# Tuning a minibinder against phloem protein 2

The target is phloem protein 2 from Papaveroideae: MAIRTAHQRGRPQLAANYREETNSTTGAKTLILYPDALNVIWGGASSNNRYWKRTAIPGSQIAALELVGVYWLEVSGRLELSSFFTAGKKYKLYFVIQMKQQNSSGWDNYDIWFNIRIAGQKSQRQSMKFNTLAPNVWHNVPGNGLEFTVPQETSSAALTFAMYDIECEDLKKGLLIREVRIEEV

The starting binder has 65 residues: MSKSYDDYSFLMDVFDVVHDEFSEQGIVDLPEIVAEFRRRVKGSGVPETSIDRFVRLYRLQEALQ

A model of the two together, with the target as the first chain:
């Protein structure tokens, strides 16, 4: 019998796992990425839900991604700029997450980091401790979001972003990820 | 991104390749996989302390039930 490892990155399926919203009053656009559009370390199919699992959200057809347990937390994404964004416009990116009241641990000692990068621009980072978040409610993280401005020349450039804690030796449990939102500012 | 984040992403990518190669040969022995991984990342410019931490975190993760 072979024991499968789940160290490998998942294979995100962007085309089937996003939607766009338009604010009816302002015309502002929001891109919404569901968990299957994200690259989740230890989230590959071979893990057999050992580290991450899907958890139903009441009233939604799209499940949240629930952290069963990892030492290496990393959730990232990559988006072609010309496919999703308007040149010259400013956007704000954030994760929509929840911390479970029960079976949530490992969040006290280390900050969770967020970054974004567009090639040719200075990358931006923010951090926060997740133990400051009220449990069992959805939160936008990081609090003010990660802002970026799309360059006028977007030919083959991409946005990359990540939420991570990769140097921490504490076992992390009980995070739910609903979606990533990227809003026109 | 920080230099540290990029270093760990590189290490994970190399480790995935090594692990897949050994798995295709039916080898699941973590010490053998780690030994080959270390050979491949030697001289890459990633600090040895980062390589050691990566291996330790991987072993901790693999020990989960």
């Amino acid at each position: 019998m072979a024991i499968r490892t789940a160290h490998q990155r998942g294979r995100p399926q962007l085309a089937a796992n996003y939607r766009e919203e338009t604010n009816s009053t302002t015309g502002a656009k929001t891109l919404i990425l569901y968990p299957d559009a994200l690259n989740v370390i230890w989230g590959g199919a071979s893990s057999n839900n050992r580290y991450w699992k899907r958890t139903a959200i009441p009233g939604s057809q799209i499940a949240a991604l629930e952290l069963v347990g990892v030492y290496w937390l990393e959730v990232s994404g990559r988006l072609e700029l010309s496919s999703f964004f308007t040149a010259g416009k400013k956007y704000k990116l954030y994760f929509v997450i929840q911390m479970k009241q029960q079976n949530s641990s490992g969040w006290d000692n280390y900050d969770i980091w967020f970054n974004i990068r567009i090639a040719g621009q200075k990358s931006q980072r923010q951090s926060m401790k997740f133990n400051t978040l009220a449990p069992n409610v959805w939160h936008n993280v990081p609090g003010n979001g990660l802002e970026f401005t799309v360059p006028q020349e977007t030919s083959s450039a991409a946005l990359t972003f990540a939420m991570y804690d990769i140097e921490c030796e504490d076992l992390k449990k009980g995070l739910l990820i609903r979606e990533v939102r990227i809003e026109e500012v | 991104m920080s230099k540290s984040y990029d270093d760990y992403s590189f290490l994970m990518d190399v480790f995935d390749v090594v692990h897949d190669e050994f798995s295709e040969q039916g080898i699941v022995d973590l010490p053998e996989i780690v030994a080959e991984f270390r050979r491949r990342v030697k001289g890459s410019g990633v600090p040895e302390t980062s390589i050691d931490r990566f291996v330790r975190l991987y072993r901790l993760q693999e020990a989960l039930q």

The site consists mostly of target loops. Binder helix 1 lies along target H7, Q8, R9, W72, Y164 and I166, while helix 3 meets the target's aromatic W42, Y51 and Y71 and its acidic E167 and E169. All structures and binding effects here are a prediction model's plausible guesses, and none has been measured.

Mutations are always in the binder, and the residues they touch belong to the target. Each mutant is compared with the parent sequence, meaning the best design so far.

## 1. Y5Q, D13Y, Q65M

Binder Y5 hydrogen-bonds to target E74 and rests against Y164 and I166, D13 forms a salt bridge with R9, and Q65 grazes R50. This mutant is expected to hurt binding. It has no reliable pose, though losing both a ring and a charge pair is a plausible cause.

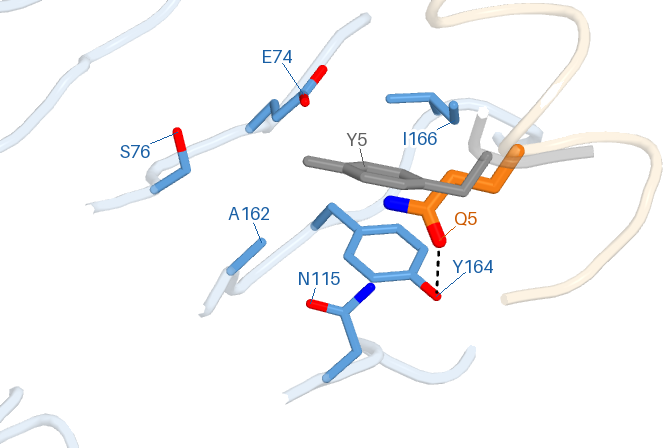
Y5Q near target E74, Y164 and I166, with the old side chain gray, the new one orange and target residues blue. Throughout, dashed lines are the polar contacts of just the one model drawn; a bond that most other predictions lack is treated as absent in the text.

## 2. Y5E, T49S, L57H

Y5 again gives up its ring beside target E74, T49 has no lasting partner, and L57 leans on E169. The prediction is a strongly destabilized complex. No trustworthy pose emerges, but glutamate near E74 could be repelled.

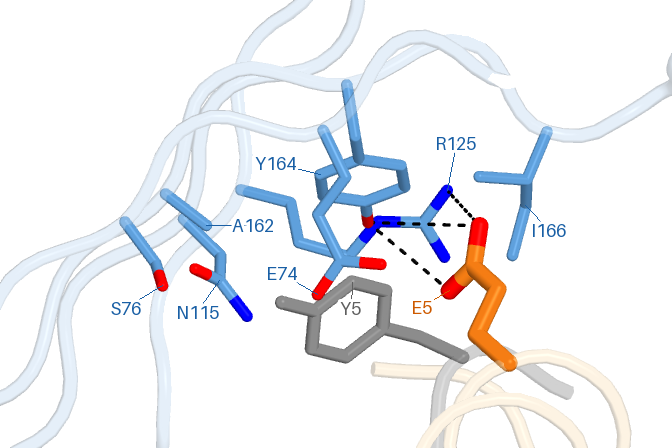
Y5E with target E74, Y164 and I166.

## 3. H19Q, L57Y, Q61W

H19 touches target H7, and L57 touches E169. Q61 nestles among W42, Y51 and V70, hydrogen-bonding to the backbone of G69 and Y71. These mutations are expected to hurt badly. The geometry is uncertain, but tryptophan probably cannot reproduce glutamine's fit.

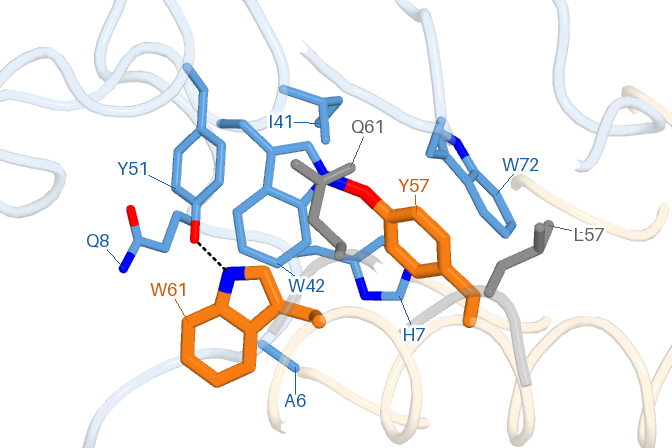
Q61W and L57Y with target W42, Y51 and W72.

## 4. Y5E, Y8R, H19Y

Y5 lies against target Y164 and I166, Y8 against W72, I166 and E167, and H19 against H7. Replacing them is predicted to destabilize the complex. Without a dependable pose, lost aromatic packing along helix 1 is only a guess.

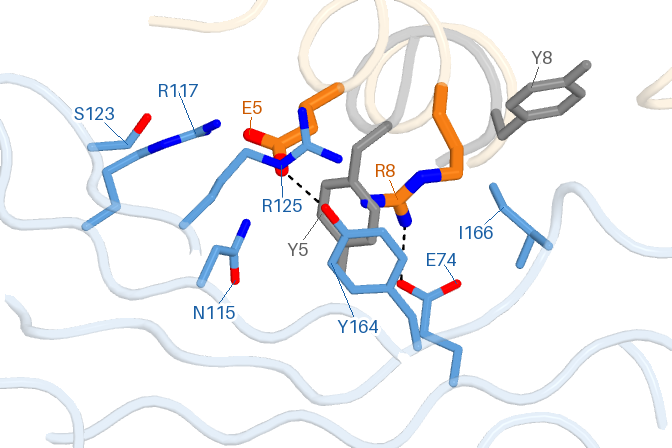
Y5E and Y8R with target E74, Y164 and I166.

## 5. E24D, L64F

E24 makes no steady contact, while L64 sits among target Y51, Y71 and L171. The pair is expected to help, and both mutations enter the parent sequence.

D24 now touches target A2. F64 keeps Y51 and L171, trades Y71 for V68 and G69, and hydrogen-bonds through its backbone to R50. The larger ring probably fills this patch better, although D24 may share the credit.

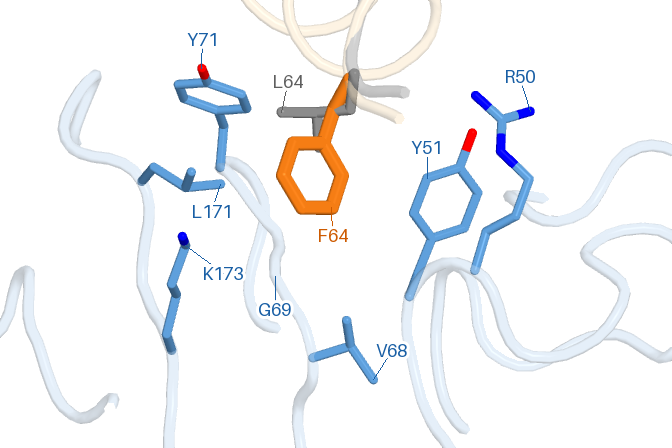
L64F among target Y51, V68, G69 and L171.

## 6. Y5E, Y8R

Y5 and Y8, which both rest on target I166, become charged residues. Against the new parent sequence, this is predicted to destabilize the complex greatly. The binder cannot be placed with confidence; charges may be poor substitutes for rings on this partly hydrophobic surface.

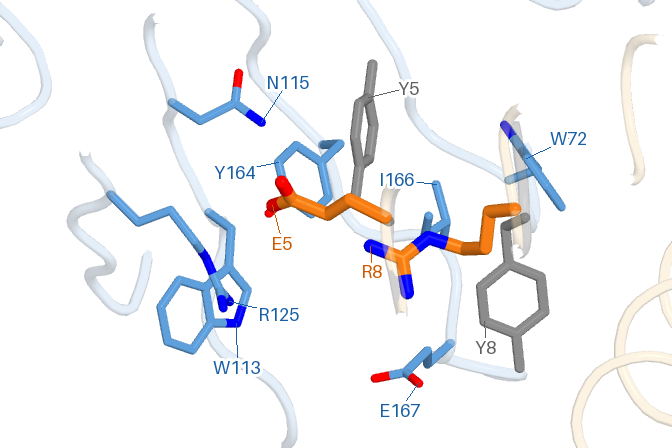
Y5E and Y8R laid onto the earlier design's pose, with target W72, Y164 and I166.

## 7. S2W, D16S, R53N

S2 brushes target R125, and D16 hydrogen-bonds to H7. R53 bonds to the E167 backbone and pairs with E169. The combination is expected to hurt.

W2 settles on target R125 and S16 on R9, but N53 has no steady partner, and binder M12 and F15 lose H7. The shorter side chains at 16 and 53 probably cannot reach their former polar partners.

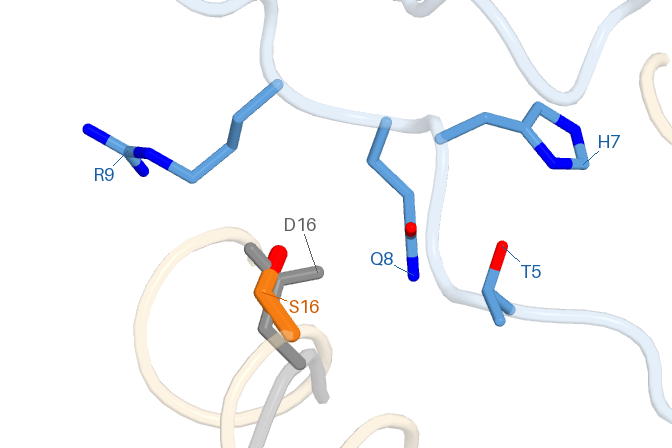
D16S beside target H7, Q8 and R9.

## 8. D13N, R56S, Q65I

D13 and R56 form salt bridges with target R9 and E169, respectively, and Q65 skims R50. A less stable complex is predicted.

N13 still hydrogen-bonds to R9, but S56 scarcely reaches E169, and I65 remains peripheral. Losing the complementary charges is the likely cost.

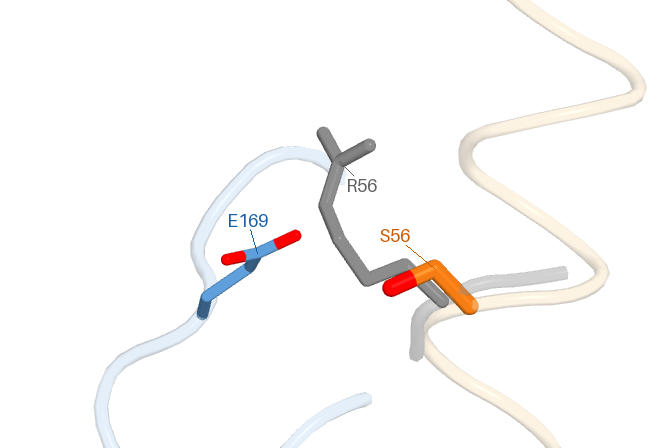
R56S opposite target E169.

## 9. M1Y, F64V

M1 lightly contacts target R125, while F64 spans Y51, V68, G69 and L171. These substitutions are expected to hurt binding.

Y1 gains a backbone hydrogen bond to R125. V64 retains the backbone bond to R50 but packs against Y51 alone, suggesting that valine is too small for this patch.

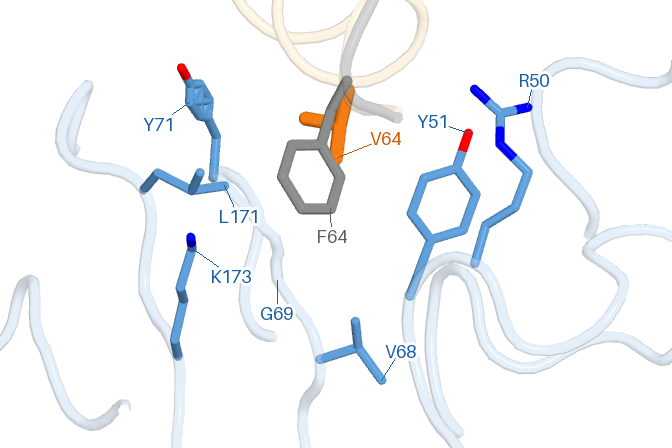
F64V with target Y51, V68, G69 and L171.

## 10. F15Y, Q61N, F64Y

F15 touches target H7, while Q61 and F64 both engage Y51 and the loop around G69. Though chemically conservative, the mutations are predicted to destabilize the complex.

Y15 keeps H7, but Y64 loses V68. N61 packs less widely and bonds to the backbone of Y71 and W72 instead of G69 and Y71. Binder Y8 also leaves W72 and E167, so the shorter amide or an added hydroxyl may shift how the binder sits.

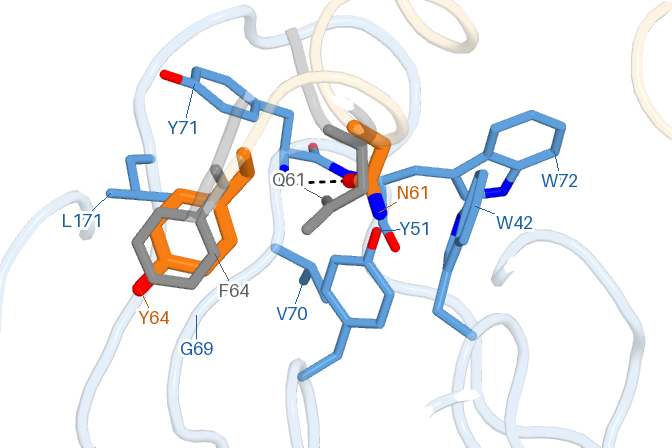
Q61N and F64Y with target W42, Y51, G69, Y71 and W72.

## 11. Y5E, H19Y, D20A

Y5 hydrogen-bonds to target E74 and D20 to Q8, while H19 currently rests on T5. This mutant is expected to hurt severely.

E5 bonds to Y164 and keeps I166 but abandons E74. Y19 stays on T5, A20 loses contact, and binder M12 and F15 come away from H7. An unfavorable charge at 5 and the missing Q8 bond could both contribute.

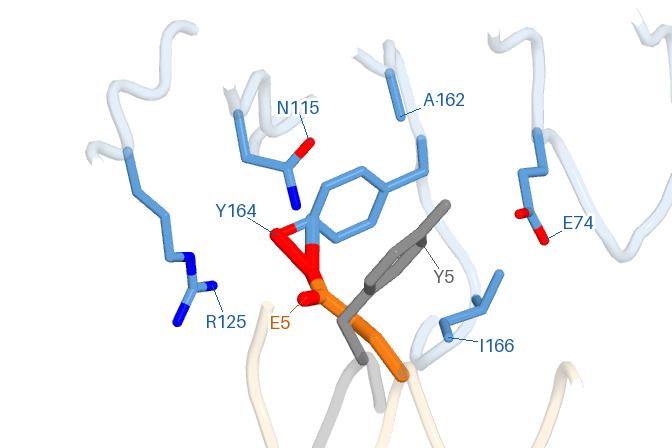
Y5E beside target E74, Y164 and I166.

## 12. Y8R, L60K, F64L

Y8 covers target W72, I166 and E167, L60 touches Y71, and F64 occupies the patch by Y51. A large loss of stability is predicted for the complex.

R8 keeps W72 and bonds to the I166 backbone, and K60 adds a salt bridge to E169. However, L64 gives up V68 and G69, and binder S9 and D20 lose hydrogen bonds. The new polar contacts apparently cannot compensate for the missing rings.

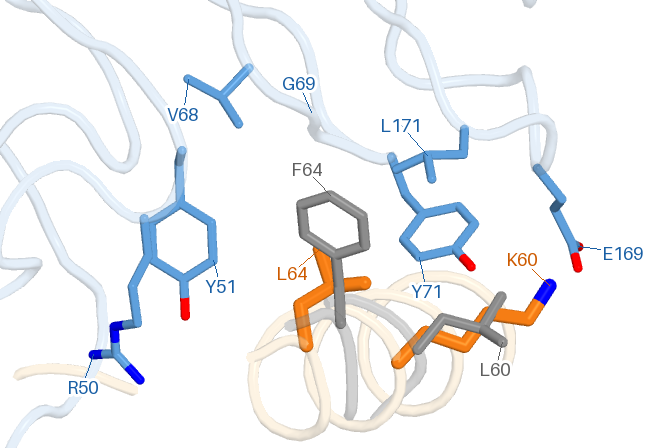
F64L and L60K with target Y51, V68, Y71 and E169.

## 13. Y5R, F64L

Y5 contacts target E74, Y164 and I166, and F64 extends to V68 and G69. Changing both is expected to hurt substantially.

R5 keeps its neighbors and forms a salt bridge with E74, while L64 retreats to Y51, Y71 and L171. Reduced packing at 64 may outweigh the new charge pair, or arginine may itself fit poorly.

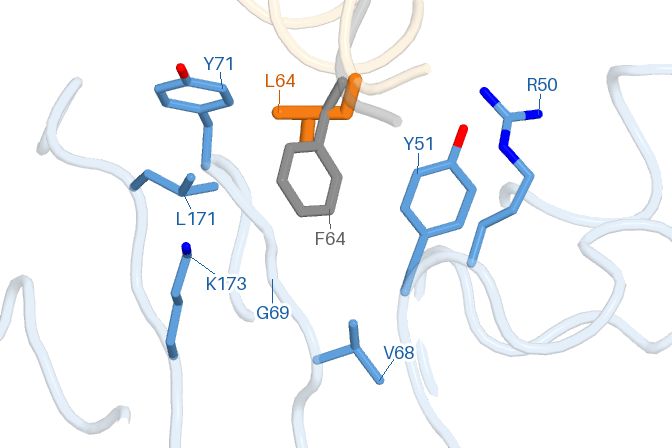
F64L among target Y51, V68, Y71 and L171.

## 14. F54H, L60K, E62R

F54 lies on target W72 and L60 on Y71, while E62 only grazes W42, R50 and Y51. This set is predicted to stabilize the complex greatly, and all three mutations join the parent sequence.

H54 keeps W72 and adds a hydrogen bond to Q8, and K60 stays on Y71. R62 lies against A6 and W42 and hydrogen-bonds to Y51, despite the like charge of nearby R50. Elsewhere, binder M12 gains Q8 and I41, while Y5 loses E74 and D6 loses its salt bridge to R117.

Side chains that both pack and hydrogen-bond probably suit this mixed aromatic and polar surface, though no single mutation can be credited.

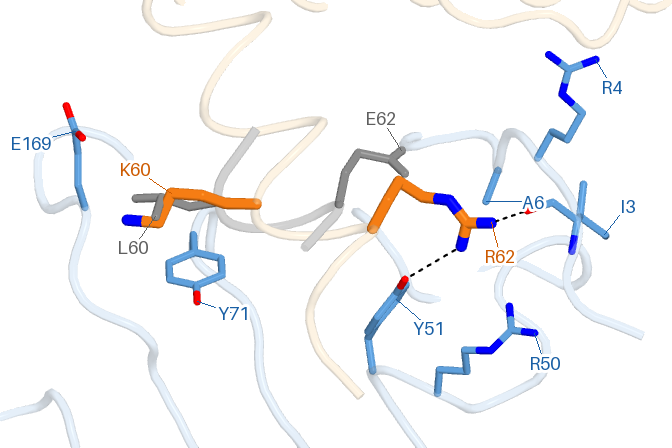
E62R and L60K with target A6, R50, Y51 and Y71.

## 15. Y8R, L57H, Q65E

Y8 sits against target W72, I166 and E167, L57 meets E169, and Q65 hardly reaches R50. The mutant is expected to hurt sharply.

R8 pairs with E74, H57 bonds to the C168 backbone, and E65 rests on R50. Binder S23 loses H7 and L30 loses T5, but this mix of gains and losses does not clearly explain so large a drop.

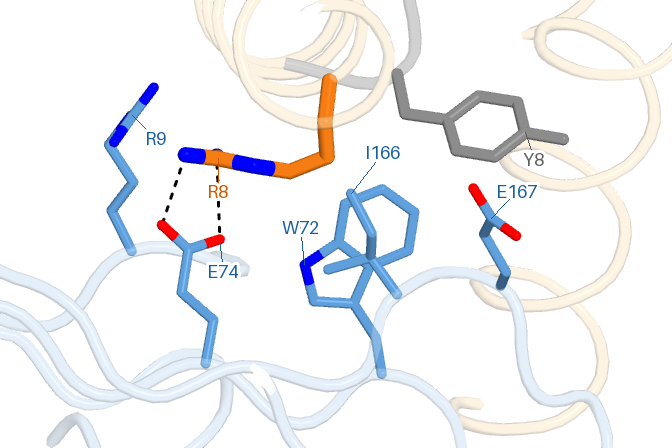
Y8R with target W72, E74, I166 and E167.

## 16. L57H, F64L

L57 leans on target E169, and F64 contacts Y51, V68, G69, L171 and K173. Strong destabilization of the complex is predicted, so the parent sequence stands.

H57 hydrogen-bonds to E169 and the C168 backbone, but L64 retains only Y51 and L171. Lost packing is a likely cause, perhaps alongside the cost of burying a polar histidine.

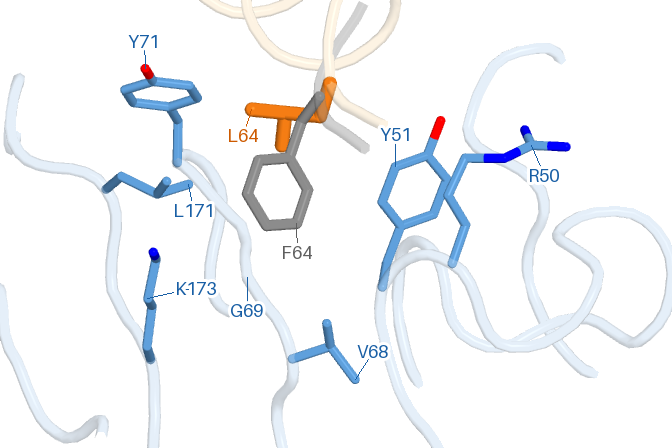
F64L with target Y51, V68, G69, L171 and K173.

## What the target wants

The best design is mutant 14, which carries E24D, F54H, L60K, E62R and L64F. Its interface is modelled confidently, and it is predicted to bind far better than the start.

Its sequence is: MSKSYDDYSFLMDVFDVVHDEFSDQGIVDLPEIVAEFRRRVKGSGVPETSIDRHVRLYRKQRAFQ

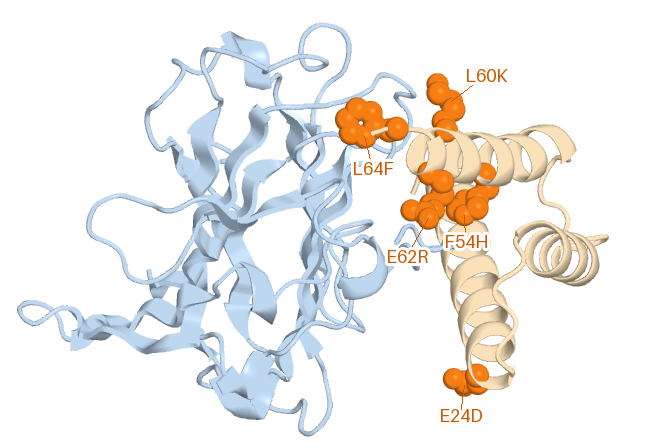
The whole final complex, with the target pale blue, the binder pale orange and side chains that differ from the start as orange spheres.

Because mutations always come in groups, preferences at single positions are inferences. The predictions favor aromatic packing: binder Y5 and Y8 over target Y164, I166 and W72, and binder F64 among target Y51, V68 and L171.

On helix 3, they favor glutamine at 61 to reach the target's loop backbone, leucine at 57, and the combination of H54, K60 and R62. They also favor keeping complementary charges, with binder D13 facing target R9 and binder R53 and R56 facing target E169.

Changes expected to hurt include charges at 5 or 8, histidine at 57, a shorter or bulkier residue at 61, and smaller aliphatic residues at 64. In these models, an extra salt bridge or hydrogen bond does not appear to repay the loss of a well-seated ring.